Designing a minibinder against a DUF7344 protein from Halomicroarcula marina

The target was a DUF7344 domain-containing protein from Halomicroarcula marina, possibly just one domain of the full protein.

Target sequence: MSHDAAEETVAERPKCVWDDQTLSLLASARRRTVVAVLAEAADTTHTLDSLAARVAEREAVDGGEDVPTHRVTADLHHVHLPKLDAAGVLEYDSDQRTVVARETARLESLLDVF

The site was a mostly helical surface with a loop and strand along its edge, rich in histidines and positively charged side chains. The binder was an 81-residue miniprotein that met it mainly with its third and fourth helices and the loop between them.

Starting binder: MTLEEFFEMLEANWGNPSFYVEYGEEFEDIFDSFSLEELKEVMYKLAYGLPGPKMPDATEEQEEAFKRFLELLEEKIKEKA

Co-folded model of the target and the binder:
């Protein structure tokens, strides 16, 4: 059973059954956009600035609003990245201003709820 | 108030999401009193100026208040540009 527990853990693939609190974070369109950008990216590590630029670009395409990147940067730094980090969706180092997203499949499963 | 006094107020409330709810009705008058260049300095400080923990525990009301704070700042920058 214990050997199967390890394999069952792998076979149980985290259904990416995110808890309700984590799913509620994606009520925010900005946080959904962050997750989408990270899920599509080839790299696992991003700077705050590069992520903010990508989010601003995506939102302009999707919603037609042209929000300056520095405003997106402030919003991500103070609110959204800290919340996503606290929920375990990504890792945010606010001192280095770096974002790490290790498993795109997990991010894709989070987006599939919407 | 001066820009320096406002920065002291921001720093005293750093990481405190209640600040944006509690002072929500005062920001417009404060920003109206600042020059375009002073408003840009505020935005720069918020985007790039301070490291450290931020507001991971902000409630929905507190998030909305911070969002309105940033929106108002940007509106005033555009008005004075």
């Amino acid at each position: 059973m214990s050997h199967d527990a390890a394999e069952e853990t792998v076979a149980e693939r985290p259904k990416c059954v995110w808890d309700d609190q984590t799913l509620s974070l994606l009520a925010s369109a900005r946080r959904r956009t962050v997750v989408a950008v990270l899920a599509e990216a080839a790299d696992t590590t991003h700077t705050l600035d590069s992520l903010a630029a990508r989010v601003a670009e995506r939102e302009a395409v999707d919603g037609g609003e042209d929000v300056p990147t520095h405003r997106v940067t402030a919003d991500l730094h103070h609110v959204h990245l800290p919340k996503l980090d606290a929920a375990g969706v990504l890792e945010y180092d606010s001192d280095q201003r770096t974002v790490v997203a290790r498993e795109t499949a997990r991010l894709e499963s989070l987006l599939d709820v919407f | 108030m001066t820009l320096e006094e406002f920065f002291e107020m921001l720093e005293a409330n750093w990481g405190n999401p209640s600040f944006y709810v509690e002072y929500g009705e005062e920001f417009e008058d404060i920003f109206d009193s600042f020059s375009l260049e002073e408003l840009k300095e505020v935005m720069y400080k918020l985007a790039y100026g301070l490291p450290g923990p931020k507001m991971p525990d902000a409630t929905e009301e507190q998030e909305e208040a911070f969002k309105r704070f940033l929106e108002l700042l940007e509106e005033k920058i555009k008005e004075k540009a």

The site's main stretch ran from the target's His70 to Lys83, flanked by its Arg31, Ser94 and Arg97. Each mutant was compared with the parent, the best design up to that point, and every change was made in the binder. All structures and binding effects came from computer models, with nothing measured.

1. Leu46Phe/Ala47Asp caused a large predicted loss. In the binder's third helix, the backbone of Leu46 had hydrogen bonded to the target's His78, while Ala47 sat against the target's His70, Thr73 and Ala74 and made a backbone hydrogen bond to Arg97. The mutant could not be placed reliably. A carboxylate may have fitted poorly in alanine's snug spot, though the bulkier phenylalanine could also have been responsible.

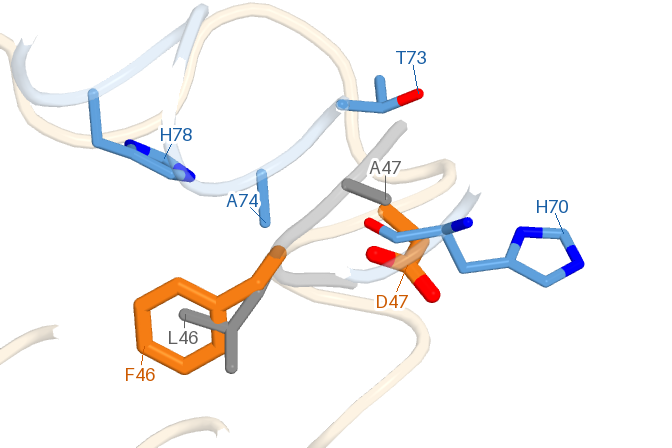
Leu46Phe/Ala47Asp by the target's His70, Thr73, Ala74 and His78, with old side chains in gray, new ones in orange and target residues in blue. Dashes in these pictures mark polar contacts in a single prediction; a bond that most other predictions lack is treated as absent in the text.

2. Leu50Phe outperformed the parent in silico and was carried forward. This loop position had made backbone hydrogen bonds to the target's His77 and Arg97, yet the phenylalanine showed no consistent target contact. Elsewhere, the binder's Lys54 reached the target's Ser94, and its Trp14 left the target's His78. These contacts did not explain the gain.

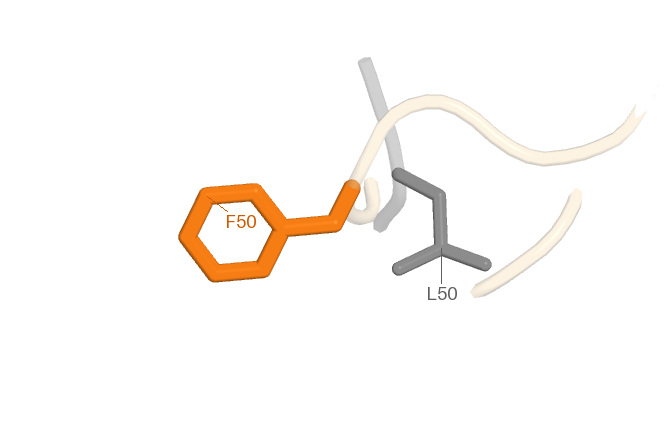
Leu50Phe, with no target residue near enough to be drawn.

3. With Leu70Trp/Glu74Phe, predicted binding was much weaker. On the binder's fourth helix, Leu70 had rested on the target's Ala74 and Asp75, and Glu74 had touched the target's Pro68 and Arg71 and hydrogen bonded to its His70. No dependable arrangement emerged for the mutant. The rings may have crowded the interface, and a polar partner was removed as well.

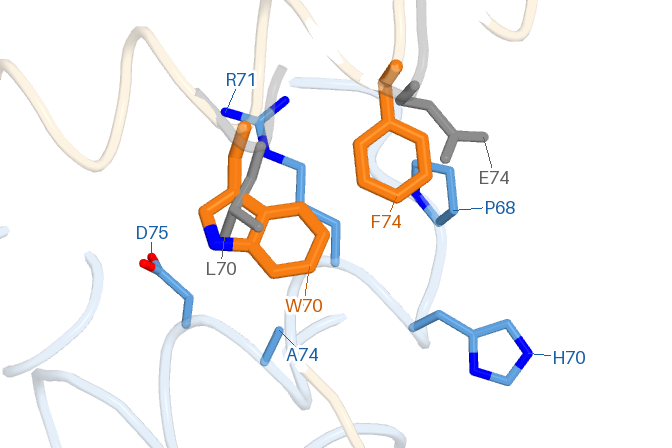
Leu70Trp/Glu74Phe near the target's Pro68, His70, Arg71, Ala74 and Asp75.

4. Glu63Trp was predicted to impair binding severely. The glutamate, also in the fourth helix, had formed salt bridges with the target's Arg31 and Lys83 and lain against Val79. Tryptophan was larger and had no charge to offer that positive patch, a likely reason the complex became uncertain.

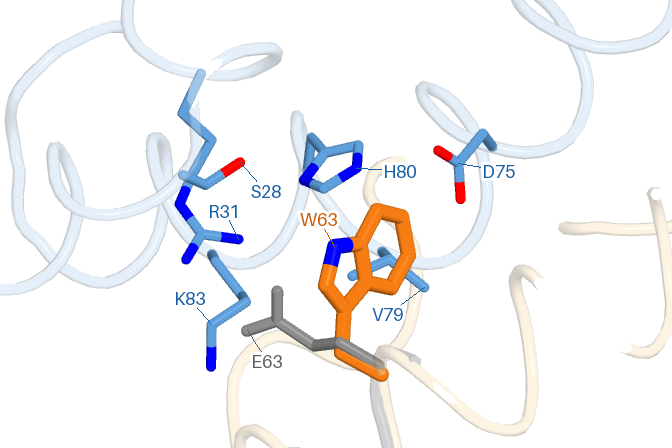
Glu63Trp overlaid on the parent's pose, near the target's Arg31, Val79 and Lys83.

5. Glu63Arg/Leu70Phe underperformed badly in silico, with no trustworthy binding position. Arginine replaced the acid that had paired with the target's Arg31 and Lys83, presumably turning attraction into repulsion. Phenylalanine also added bulk where leucine had met the target's Ala74 and Asp75, so this mutant could not separate the two effects.

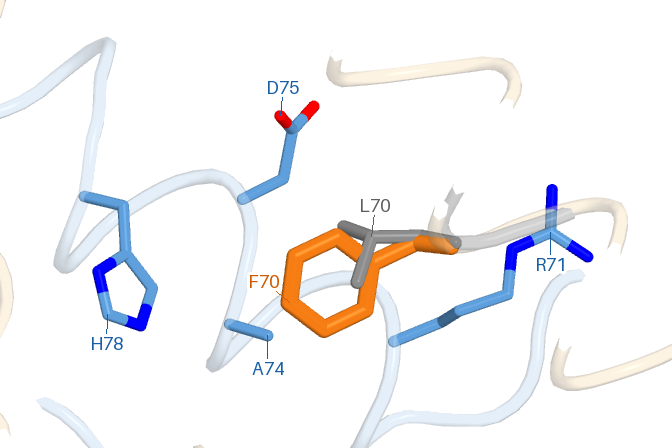
The Leu70Phe change overlaid on the parent's pose, beside the target's Arg71, Ala74, Asp75 and His78.

6. Tyr48Phe/Lys54Gly gave a predicted gain and became the parent. Tyr48, in the third helix, had leaned on the target's His70 and Thr73; phenylalanine kept His70 and added a backbone hydrogen bond to Arg97. In the loop, Lys54 had touched the target's Pro82 and Ser94, whereas glycine only grazed His77, His78 and Pro82. The binder's Glu74 lost its hydrogen bond to the target's His70. Shedding a hydroxyl may have let the ring settle, or removing a positive charge may have suited this basic site, but neither change was tested alone.

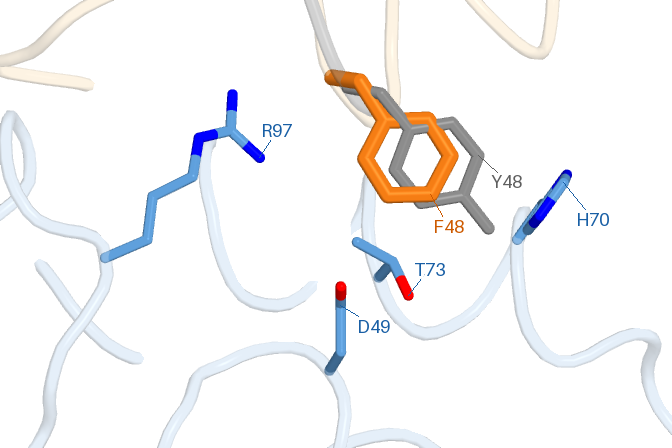
The Tyr48Phe change among the target's Asp49, His70, Thr73 and Arg97.

7. Pro51Val/Phe66Trp was expected to hurt a great deal. The backbone of the loop's Pro51 had hydrogen bonded to the target's His77, and Phe66, in the fourth helix, had covered the target's His78 and Val79. The mutant found no convincing fit. Losing proline's rigidity or enlarging a well-seated ring could each account for that.

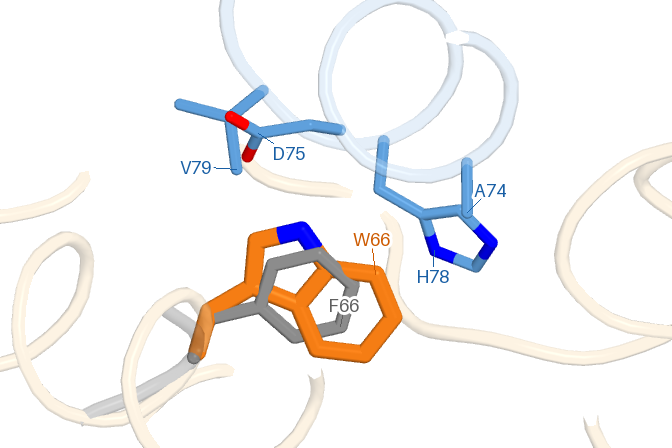
The Phe66Trp change overlaid on the parent's pose, by the target's Ala74, Asp75, His78 and Val79.

8. A large predicted loss followed Ala47Arg/Gly52Gln, and the binder's placement became unreliable. Ala47 had nestled against the target's His70 and Thr73, with its backbone bonded to Arg97, and the backbone of the loop's Gly52 had bonded to the target's Ser94. Both spots may have lacked room for a long side chain. Position 47 had now lost with either charge, although always alongside another change.

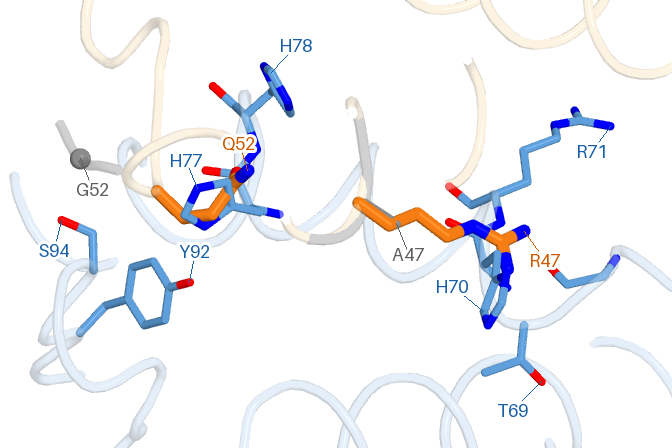
Ala47Arg/Gly52Gln overlaid on the parent's pose, with nearby target residues including His70, Arg71, His77 and Ser94.

9. Leu70Phe on its own made predicted binding far weaker. Leucine had touched the target's Arg71, Ala74 and Asp75, and phenylalanine kept only Arg71 and Ala74. The binder's Met43, Pro51 and Glu74 also lost contacts with the target's Arg71, His77 and Pro68, respectively. The rigid ring probably shifted the fit between the helices, which may also have contributed in mutants 3 and 5.

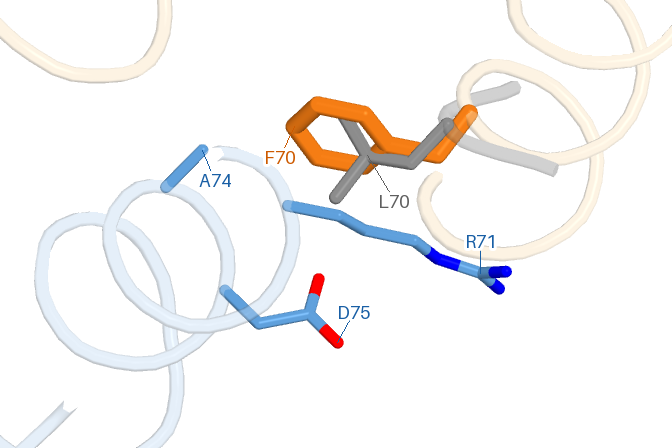
Leu70Phe against the target's Arg71, Ala74 and Asp75.

10. Trp14His/Gly54His fell far short of the parent in silico. Trp14, in an earlier loop, had been back against the target's His78 in this parent, but histidine there held no lasting contact. The new His54 pressed on the target's His78, which glycine had only brushed. The loop may have needed to stay compact there, though the loss could have come from either change.

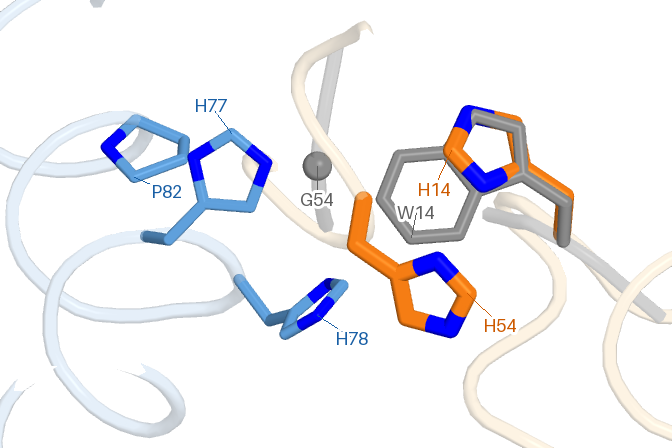
Trp14His/Gly54His near the target's His77, His78 and Pro82.

11. Met43Gln/Glu74Leu was predicted to impair binding sharply. Met43, in the third helix, had lain across the target's His70 and Arg71, while Glu74 had touched the target's Pro68 and formed a salt bridge with Arg71. The mutant had no well-defined position. It made a hydrophobic contact polar and removed an acid, plausibly weakening the hold on the target's Arg71 from both sides.

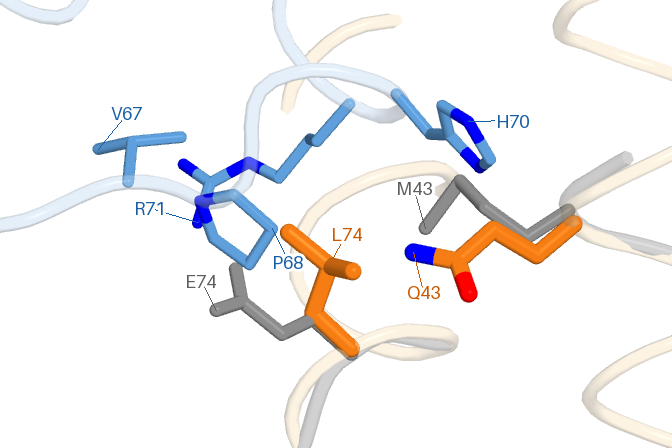
Met43Gln/Glu74Leu overlaid on the parent's pose, near the target's Val67, Pro68, His70 and Arg71.

12. Phe50Ile/Glu63Gln brought a large predicted loss. In this parent, Phe50 touched the target's His78 and made backbone hydrogen bonds to His77 and Arg97, and isoleucine preserved all of that. Gln63 still lay against the target's Val79 and Lys83, but a hydrogen bond to Arg31 replaced the salt bridges. The binder's Pro51 also lost its bond to the target's His77. The missing charge was the likelier cause, in line with mutants 4 and 5, though it was not isolated here.

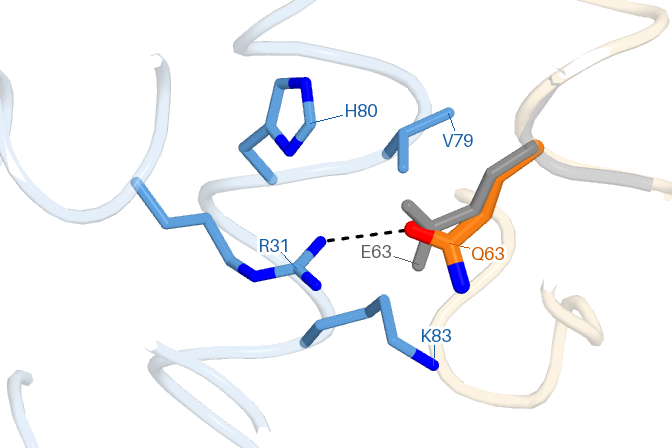
The Glu63Gln change beside the target's Arg31, Val79, His80 and Lys83.

13. Trp14Leu/Glu74Asp was predicted to improve binding and became the parent. Leucine only skimmed the target's His78, where tryptophan had rested. Aspartate gave up the target's Pro68 but kept the salt bridge to Arg71, unlike the uncharged replacements tried there. The binder's Phe48 gained contact with the target's Thr73, while its Pro51 lost the bond to His77 and its Leu70 moved off Arg71. Smaller side chains may have eased the fit, but the contacts singled out neither change.

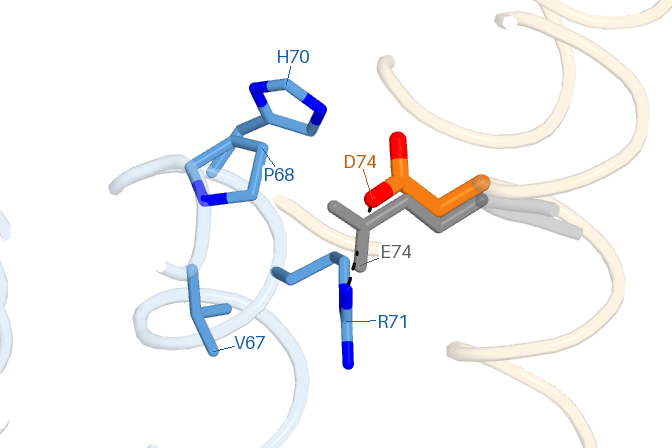
The Glu74Asp change near the target's Val67, Pro68, His70 and Arg71.

14. Pro51Thr underperformed by a wide margin in silico. Proline had only lightly touched the target's His77, yet without it the complex could not be modelled with confidence. Together with the valine in mutant 7, this suggested that proline mattered for holding the loop's shape.

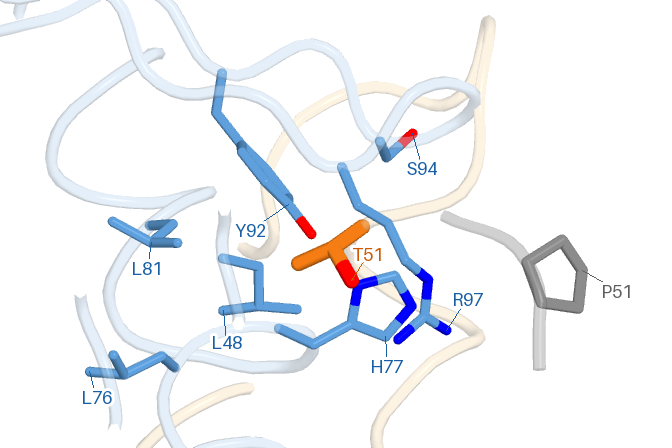
Pro51Thr overlaid on the parent's pose, with nearby target residues including His77, Tyr92, Ser94 and Arg97.

15. Pro56Gly left predicted binding about the same, and the parent stayed. This loop proline had rested on the target's Pro82 and made a backbone hydrogen bond to Lys83; glycine hardly reached either. The backbones of the binder's Pro51 and Gly52 regained bonds to the target's His77 and Ser94, perhaps compensating, while its Phe48 left the target's Thr73.

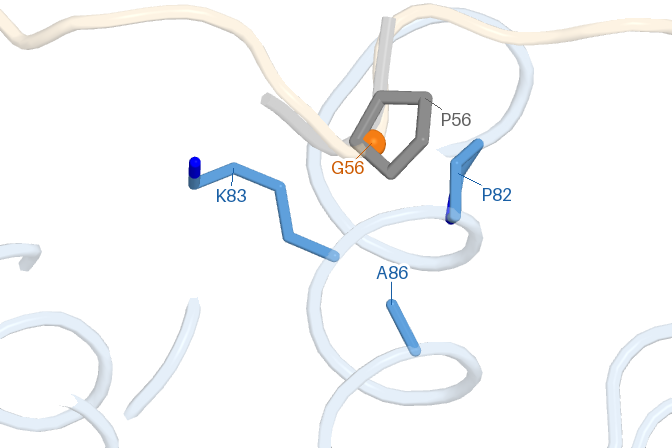
Pro56Gly next to the target's Pro82, Lys83 and Ala86.

16. Met55Phe made no appreciable predicted difference and was not kept. Both loop residues touched the target's His78 and formed a backbone-to-backbone hydrogen bond with it. The ring also reached the target's Val79, while the binder's Phe48 lost the target's Thr73. The position probably tolerated the swap because its hydrogen bond did not depend on the side chain.

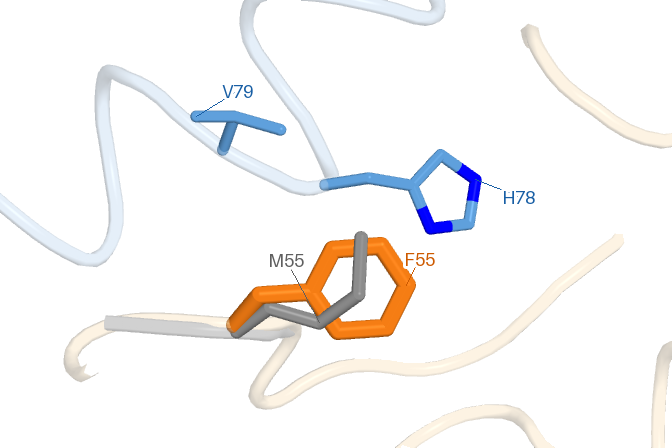
Met55Phe beside the target's His78 and Val79.

The best design was mutant 13, carrying Trp14Leu/Tyr48Phe/Leu50Phe/Lys54Gly/Glu74Asp. Its predicted binding was far stronger than that of the starting binder, and its interface was modelled with confidence.

Final binder: MTLEEFFEMLEANLGNPSFYVEYGEEFEDIFDSFSLEELKEVMYKLAFGFPGPGMPDATEEQEEAFKRFLELLDEKIKEKA

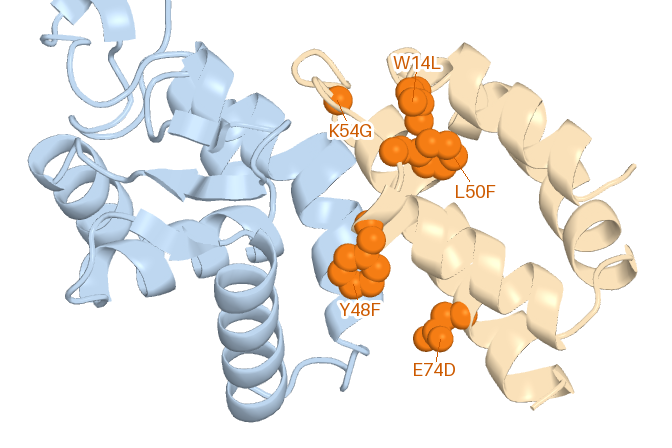
The final complex, with the target in pale blue, the binder in pale orange and side chains that differ from the start as orange spheres.

For this target, the predictions favored acids facing its positive residues: the binder's Glu63 at Arg31 and Lys83, and its Glu71 and Asp74 at Arg71. Between them, they favored closely fitted hydrophobic side chains. The binder's Met43, Ala47 and Phe48 surrounded the target's His70, its Phe50, Phe66 and either methionine or phenylalanine at 55 covered the target's His78, and its Leu70 lay on the target's Ala74 and Asp75. The preferred loop kept Pro51 and glycines at 52 and 54, with backbone hydrogen bonds nearby reaching the target's His77, His78, Lys83 and Arg97.

The predictions argued most directly against replacing the binder's Glu63 or Pro51, or putting an aromatic ring at 70. With less certainty, since the changes came in pairs, they disfavored charge at 47, a larger ring at 66, a polar residue at 43 and loss of the acid at 74. Some like charges remained close and untested: the binder's Glu71 by the target's Glu65, and its Lys78 by the target's Arg71.